# Designing a minibinder for a Verrucomicrobium outer membrane protein

The target is an outer membrane protein from an unclassified Verrucomicrobium, possibly one domain of a larger chain.

Target sequence: MKIKTFLLAVGLTLGLFATDAMAGPVSYSGKGPVNPPVTPPPPVGFWYGQIHGGVSWLEDVEAEGASLSFDEGWAVSGAVGYEWASGFALELEVGYLQSETGDFHYRGLDLGVDTDFRQVPILFSGLYRIKFTDRLSLQIGAGAGIAWSEVDGNSIEGIPVRFLEDDWNFAFQAKAVLAYAITETINLDLSYRFLYTADAFAGADDGIANILGAGLTFKF

The starting binder has 67 residues: DERDEELERRLRELSEALENASPEERKEGRDAMEALIEEYPDVPLSRSSFAYLLEALYYIKQAELEQ

Co-folded model of the target and the binder:
Amino acid sequence: MKIKTFLLAVGLTLGLFATDAMAGPVSYSGKGPVNPPVTPPPPVGFWYGQIHGGVSWLEDVEAEGASLSFDEGWAVSGAVGYEWASGFALELEVGYLQSETGDFHYRGLDLGVDTDFRQVPILFSGLYRIKFTDRLSLQIGAGAGIAWSEVDGNSIEGIPVRFLEDDWNFAFQAKAVLAYAITETINLDLSYRFLYTADAFAGADDGIANILGAGLTFKF
Amino acid sequence: DERDEELERRLRELSEALENASPEERKEGRDAMEALIEEYPDVPLSRSSFAYLLEALYYIKQAELEQ
Repeated sequence: MKIKTFLLAVGLTLGLFATDAMAGPVSYSGKGPVNPPVTPPPPVGFWYGQIHGGVSWLEDVEAEGASLSFDEGWAVSGAVGYEWASGFALELEVGYLQSETGDFHYRGLDLGVDTDFRQVPILFSGLYRIKFTDRLSLQIGAGAGIAWSEVDGNSIEGIPVRFLEDDWNFAFQAKAVLAYAITETINLDLSYRFLYTADAFAGADDGIANILGAGLTFKF
Repeated sequence: DERDEELERRLRELSEALENASPEERKEGRDAMEALIEEYPDVPLSRSSFAYLLEALYYIKQAELEQ
């Protein structure tokens, strides 16, 4: 249900941007080789490092007559990657997300819980940059990898109990970064990530986080 | 761990007792549950123990709200 809808949305988004990027005006109207140097120099690319921080929102978790909602959480991430002159990039990203529970319902009753949810995703992504101006661009893409997820319960109904479950599971994301070049080597970023994690809640349900972040990308 | 299994067993027994209990007995179950948990202050609940705890709390809370 949710995963099929997400996969369709991501597929349409990536297809749309890929189609647009290929149809983009690269000013290929320069049309074919202007200069016969038969072996053009290798495409110039650059390595980059990125740090983002922001807010995360988790979708409600439901399993076996229970539902759990979350208050807004926070997220930080770091990434390193390489972007080719074409605008295509490959990126390795590690993040940390934390959220606290909002409401917990069990079989129609509201139970007070104090539970934290944490994730450390490790993702490898392919991204493509669409330039709007000399300074403003949008980078979009998708990635996959693994995520460590932890459910850490500390009390229920005022009773101090401990419930701690964690595991590594398949994860995948869609990512968009609106970037503004402050200098030739530094971009100011506004990012959005849709993060899916299989079995993120101790096998009870998959995890879906929406992450809105800001930060910097350093090119070198 | 032997303590983990003992806690699970006692929570299972409590939830089973409360399932068949009168509403008044279910309300008294909260004190019994709190006392039980106090005997195992450092033992994290396994998934199965947490499920028994939830079921017991369901019966307790249901009875408490019926007033």

The site spans target strands carrying Phe104, Tyr106 and much of Ile156 to Glu165, with loop residues including Arg107, Leu109, Leu111, Glu157 and Ala202. The binder faces it with helix 2, helix 3 and the loop between them. Below, residues numbered above 100 are the target's and the rest are the binder's.

All structures and outcomes here are computed, and none has been tested at the bench. Each variant is compared with the template, the best design up to that point.

## L57I

What does L57I do in helix 3? Predicted affinity stays about the same. Leu57 lies against the target's Ile156 and Glu157, whereas isoleucine meets Ile156 and Leu111. The Arg30 salt bridge to Glu157 and the Leu53 contact with Val161 disappear without evident cost. The template keeps leucine.

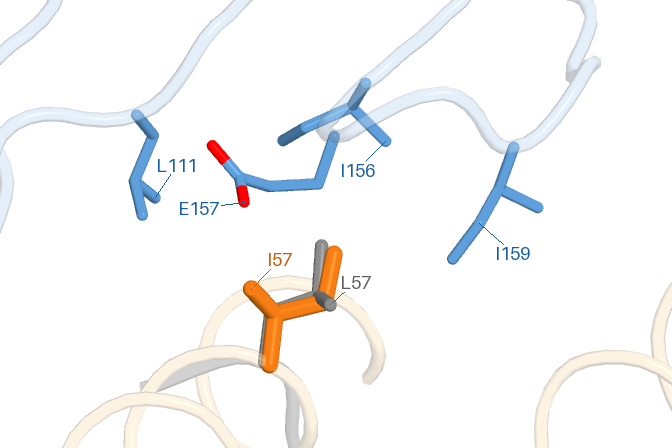
L57I near the target's Leu111, Ile156, Glu157 and Ile159, with the old side chain gray, the new one orange and target residues blue. These views use one predicted model apiece and draw its polar contacts as dashes; some don't hold up in repeat predictions, and the text doesn't count them.

## M33Y/E34F/L53V

How does M33Y/E34F/L53V fare? Predicted affinity falls. In helix 2, Tyr33 keeps methionine's contact with Ile159, but Phe34 meets Pro160 instead of Ile159, and Ile37 also loses Ile159. In helix 3, the shorter Val53 gives up Val161 and only grazes Ile156. Poorer coverage of this hydrophobic stretch may be the cause, though no single mutation can be blamed. None is kept.

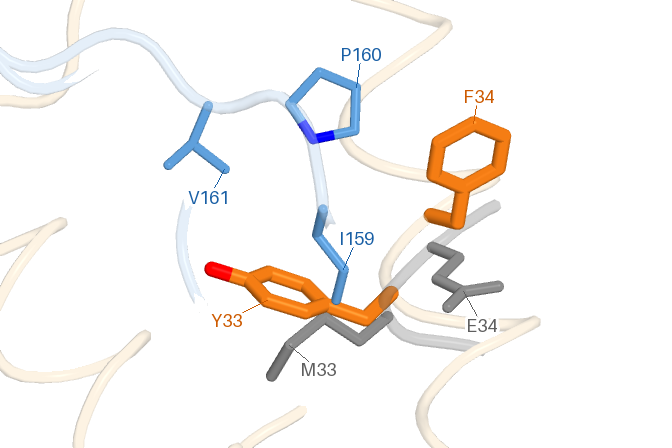
M33Y and E34F beside the target's Ile159, Pro160 and Val161.

## S46M

What follows from S46M in the binder's loop? Predicted affinity hardly moves. Ser46 just brushes Phe163, and methionine finds no lasting partner. Elsewhere, Glu55 gains a hydrogen bond to Tyr106 and a salt bridge to Arg107, with no apparent benefit. Serine stays.

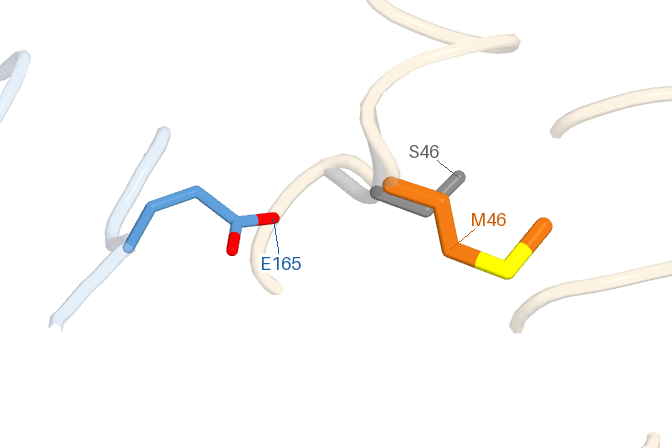
S46M with the target's Glu165.

## P44V

How does the loop respond to P44V? The mutation is computed to be favorable. Pro44 contacts only Arg162, while valine reaches Arg162, Phe163 and Leu164, and Arg47 gains contact with Glu165. Valine suits an extended backbone, so it may help the loop lie along the target's strand. This variant becomes the template.

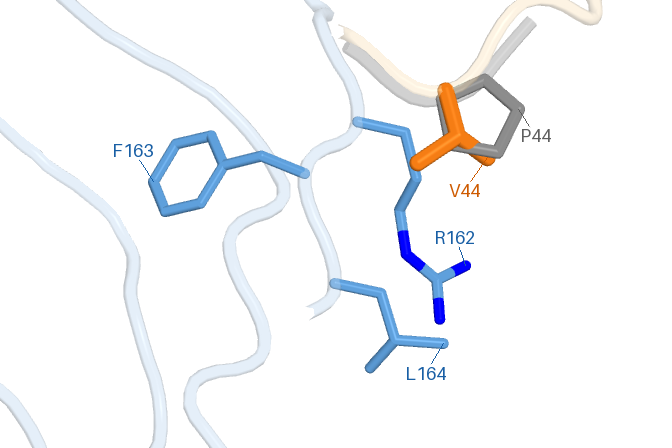
P44V alongside the target's Arg162, Phe163 and Leu164.

## Y58F

What happens when Y58F removes a hydroxyl from helix 3? Predicted affinity is essentially unchanged. Both rings rest against Tyr106, Arg107 and Leu109, which suggests that the hydroxyl adds little. Tyr58 remains.

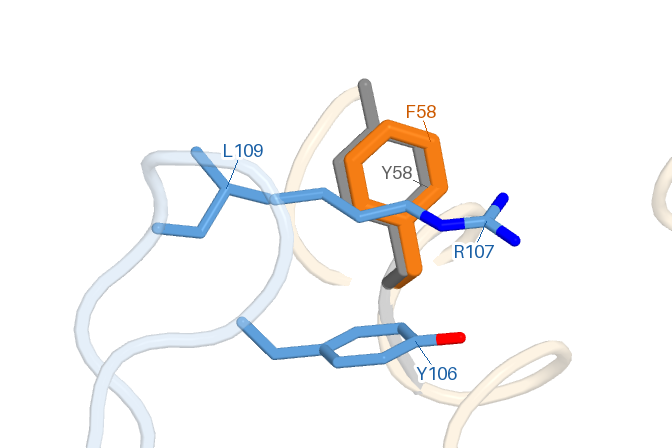
Y58F against the target's Tyr106, Arg107 and Leu109.

## P41S

What is the effect of P41S in the loop? It is computed to be unfavorable. Neither residue holds a steady contact with the target. Leu45 gains contact with Arg162 and Arg47 with Phe163, while Arg30 loses its hydrogen bond to the Glu157 backbone and Leu53 loses Val161. These shifts offer no clear explanation, though proline's rigidity may help shape the loop. Pro41 is retained.

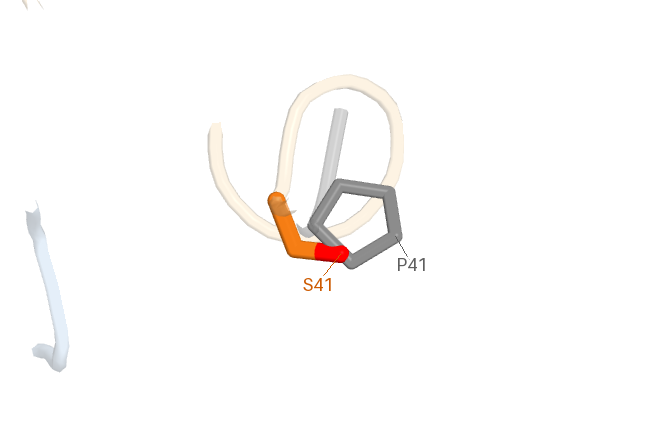
P41S, with no target residue near enough to be shown.

## L45M/F50Y/L54I

Where does L45M/F50Y/L54I take the design? Predicted affinity rises. In the loop, Met45 preserves leucine's contact with Val161 and its backbone hydrogen bond with Arg162. In helix 3, Tyr50 keeps Phe163 but loses Ile156, and Ile54 meets Phe104 and Tyr106 as leucine does. Arg47 now reaches Phe163, which Val44 leaves, and Lys61 gains a hydrogen bond to the Asp110 backbone.

These conservative changes may seat helix 3 better, but their contributions cannot be separated. All three enter the template.

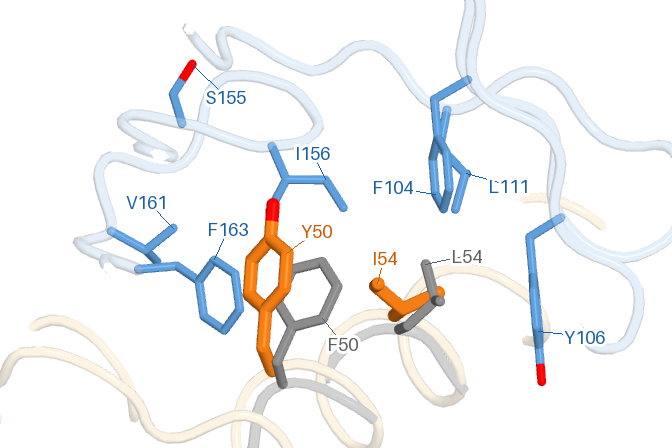
F50Y and L54I among target residues including Phe104, Tyr106, Ile156 and Phe163.

## V43M/Y50W/Y58N

What comes of V43M/Y50W/Y58N? Predicted affinity falls sharply. Loop position 43 only skims Arg162 with either side chain. Trp50 adds Ile156 and Val161 to tyrosine's contact with Phe163, while Asn58 keeps Tyr106 but loses Arg107 and Leu109. New contacts from Met33 to Ile159 and Gln62 to Leu109 do not compensate. The missing ring at 58 is a plausible cause, though this variant does not isolate it. The template stands.

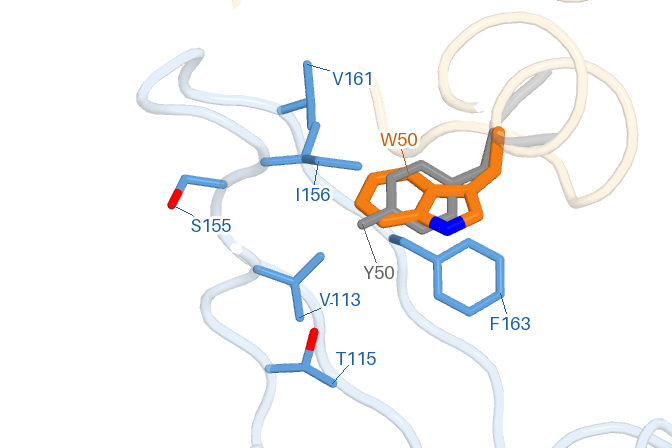
Y50W near target residues including Ile156, Val161 and Phe163.

## E5M

How does E5M in helix 1 affect the design? Predicted affinity holds level. Neither glutamate nor methionine engages the target in any steady way, so the swap probably leaves the interface alone. It is not carried forward.

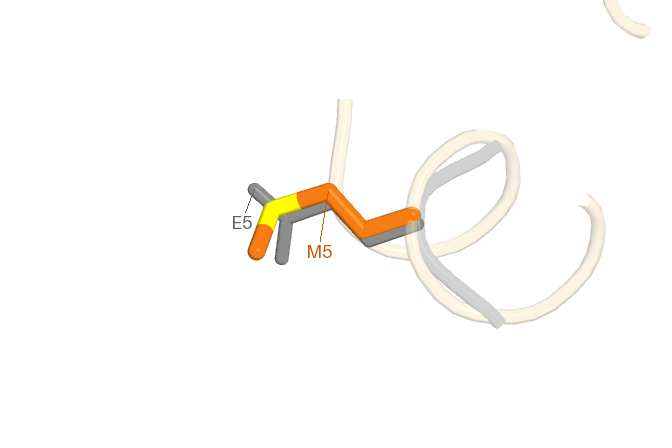
E5M, too far from the target for any of its residues to appear.

## Y58D

What does Y58D do in helix 3? It is computed to be strongly unfavorable. Like asparagine, aspartate retains Tyr106 but loses Arg107 and Leu109. Lys61 also loses Leu111, although Tyr50 picks up Ile156 and Gln62 picks up Leu109.

A negative charge might seem a good match for Arg107, yet no salt bridge appears. Taken with Y58F, this suggests that the patch wants a broad ring, which a short polar side chain cannot replace. Tyr58 stays.

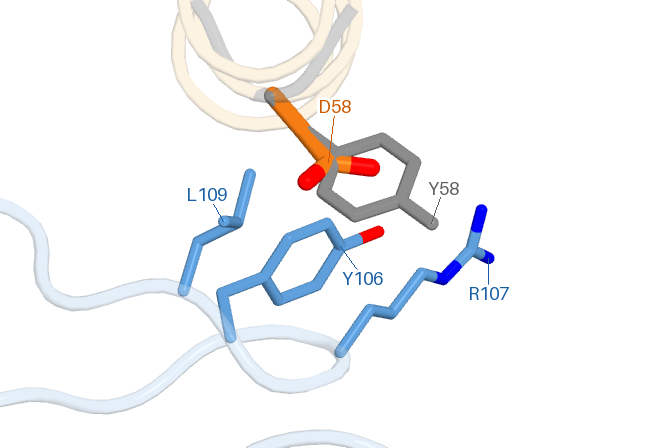
Y58D facing the target's Tyr106, Arg107 and Leu109.

## R47P/E55D/L57A

How does helix 3 take R47P/E55D/L57A? Predicted affinity falls. Pro47 still meets Phe163 and Glu165, but loses arginine's salt bridge to Glu165 and its contact and backbone hydrogen bond with Ala202. Asp55 hydrogen bonds to Tyr106, which Glu55 only brushes. Ala57 scarcely reaches leucine's partners, Ile156 and Glu157, and Lys61 loses its bond to Asp110.

Met33, Val44 and Tyr50 gain hydrophobic contacts, but the losses at 47 and 57 may together outweigh them. The variant is dropped.

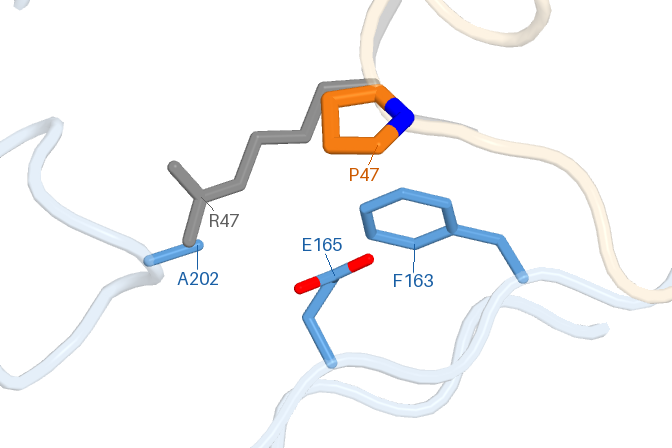
R47P beside the target's Phe163, Glu165 and Ala202.

## I37F

What results from I37F in helix 2? Predicted affinity barely shifts. Phenylalanine touches Ile159 and Val161 just as isoleucine does, while Met33 gains Ile159 and Glu34 loses it. The extra bulk seems tolerated without adding anything, and the template is unchanged.

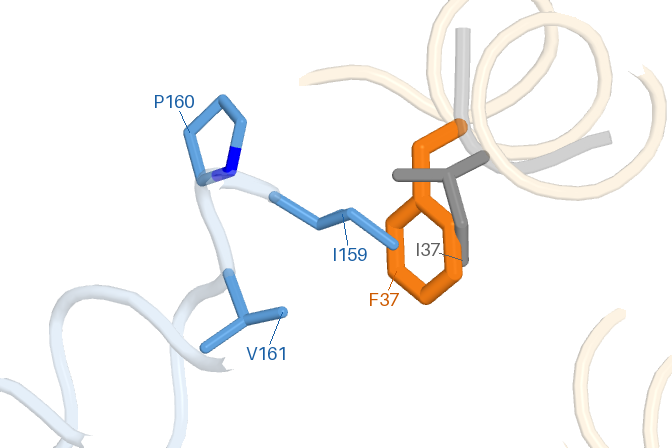
I37F near the target's Ile159, Pro160 and Val161.

## I37M

What about I37M at the same position? Predicted affinity rises. Methionine keeps Ile159 and gives up Val161, but Tyr50 now reaches Val161 and Leu57 reaches Ile159. Unlike branched isoleucine or rigid phenylalanine, its slim, flexible chain may leave room for helix 3 to settle against the strand. Met37 joins the template.

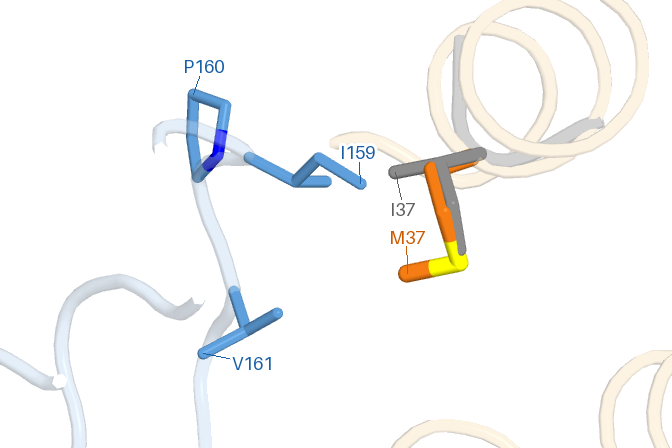
I37M near the target's Ile159, Pro160 and Val161.

## Y58F on the Met37 template

How does Y58F behave on this template? Again, predicted affinity is about the same. The ring keeps Tyr106, Arg107 and Leu109 with or without its hydroxyl, and tyrosine is retained.

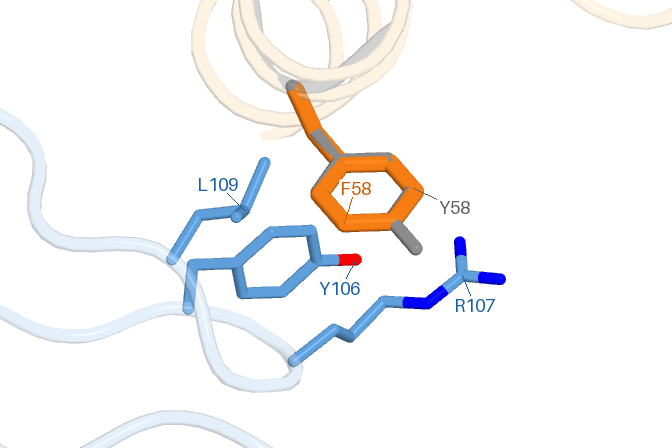
Y58F on the Met37 template, with the target's Tyr106, Arg107 and Leu109.

## V44E/M45E/L57F

What does V44E/M45E/L57F bring? The combination is computed to be unfavorable. Glu44 only grazes Arg162 and Leu164, as Val44 does in this template. Glu45 keeps methionine's contacts and adds hydrogen bonds to the Arg162 and Phe163 backbone. Phe57 has leucine's partners, Ile156, Glu157 and Ile159. Tyr50 trades Val161 for Ile156, Met33 gains Ile159, and Arg30 gains a hydrogen bond to the Glu157 backbone.

The contacts alone do not explain the decline. Placing a charge against Val161 or crowding position 57 could each be costly. None of these mutations is adopted.

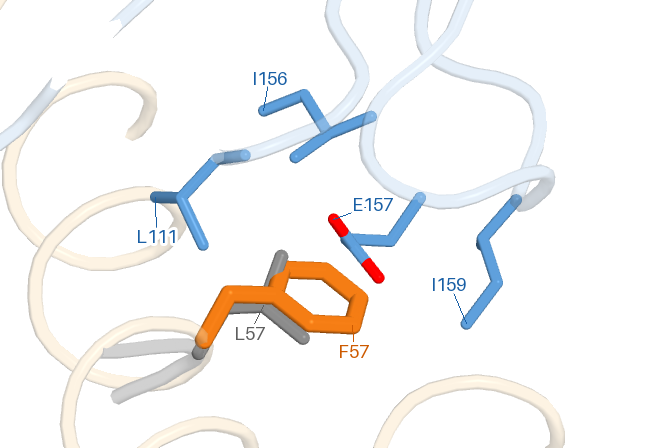
L57F among the target's Leu111, Ile156, Glu157 and Ile159.

## The resulting design

The best design carries I37M/P44V/L45M/F50Y/L54I. Its predicted affinity is far above that of the start, and its interface is modelled with confidence.

Final sequence: DERDEELERRLRELSEALENASPEERKEGRDAMEALMEEYPDVVMSRSSYAYLIEALYYIKQAELEQ

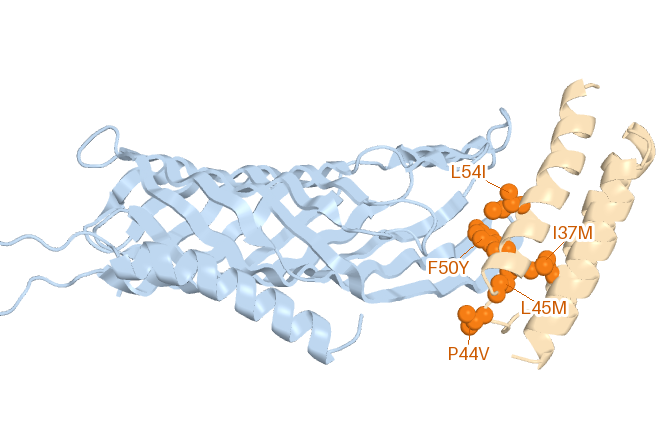
The whole final complex, with the target pale blue, the binder pale orange and side chains that differ from the start as orange spheres.

## What this target wants from a binder

The predictions favor a largely hydrophobic face on helix 3. Position 58 needs an aromatic ring, tyrosine or phenylalanine, over the target's Tyr106, Arg107 and Leu109. Ile54 covers Phe104 and Tyr106, Tyr50 covers Val161 and Phe163, and Leu53 and Leu57 meet Ile156, with isoleucine also tolerated at 57.

In helix 2, flexible methionine is favored at 37, beside Glu34 against Ile159. The loop does best with Pro41 and Val44, while Met45 rests on Val161 and pairs its backbone with Arg162. Long, positive side chains flank this core: Arg30 and Lys61 form salt bridges with Glu157, and Arg47 with Glu165.

The predictions argue most clearly against a short polar residue at 58 and against serine at 41. Combinations that put glutamates at 44 and 45, remove Arg47 while shrinking 57, or add rings at 33 and 34 while shrinking 53 also fare worse, though the individual causes remain uncertain. Methionine at 5 or 46, where it finds no target partner, brings no predicted gain.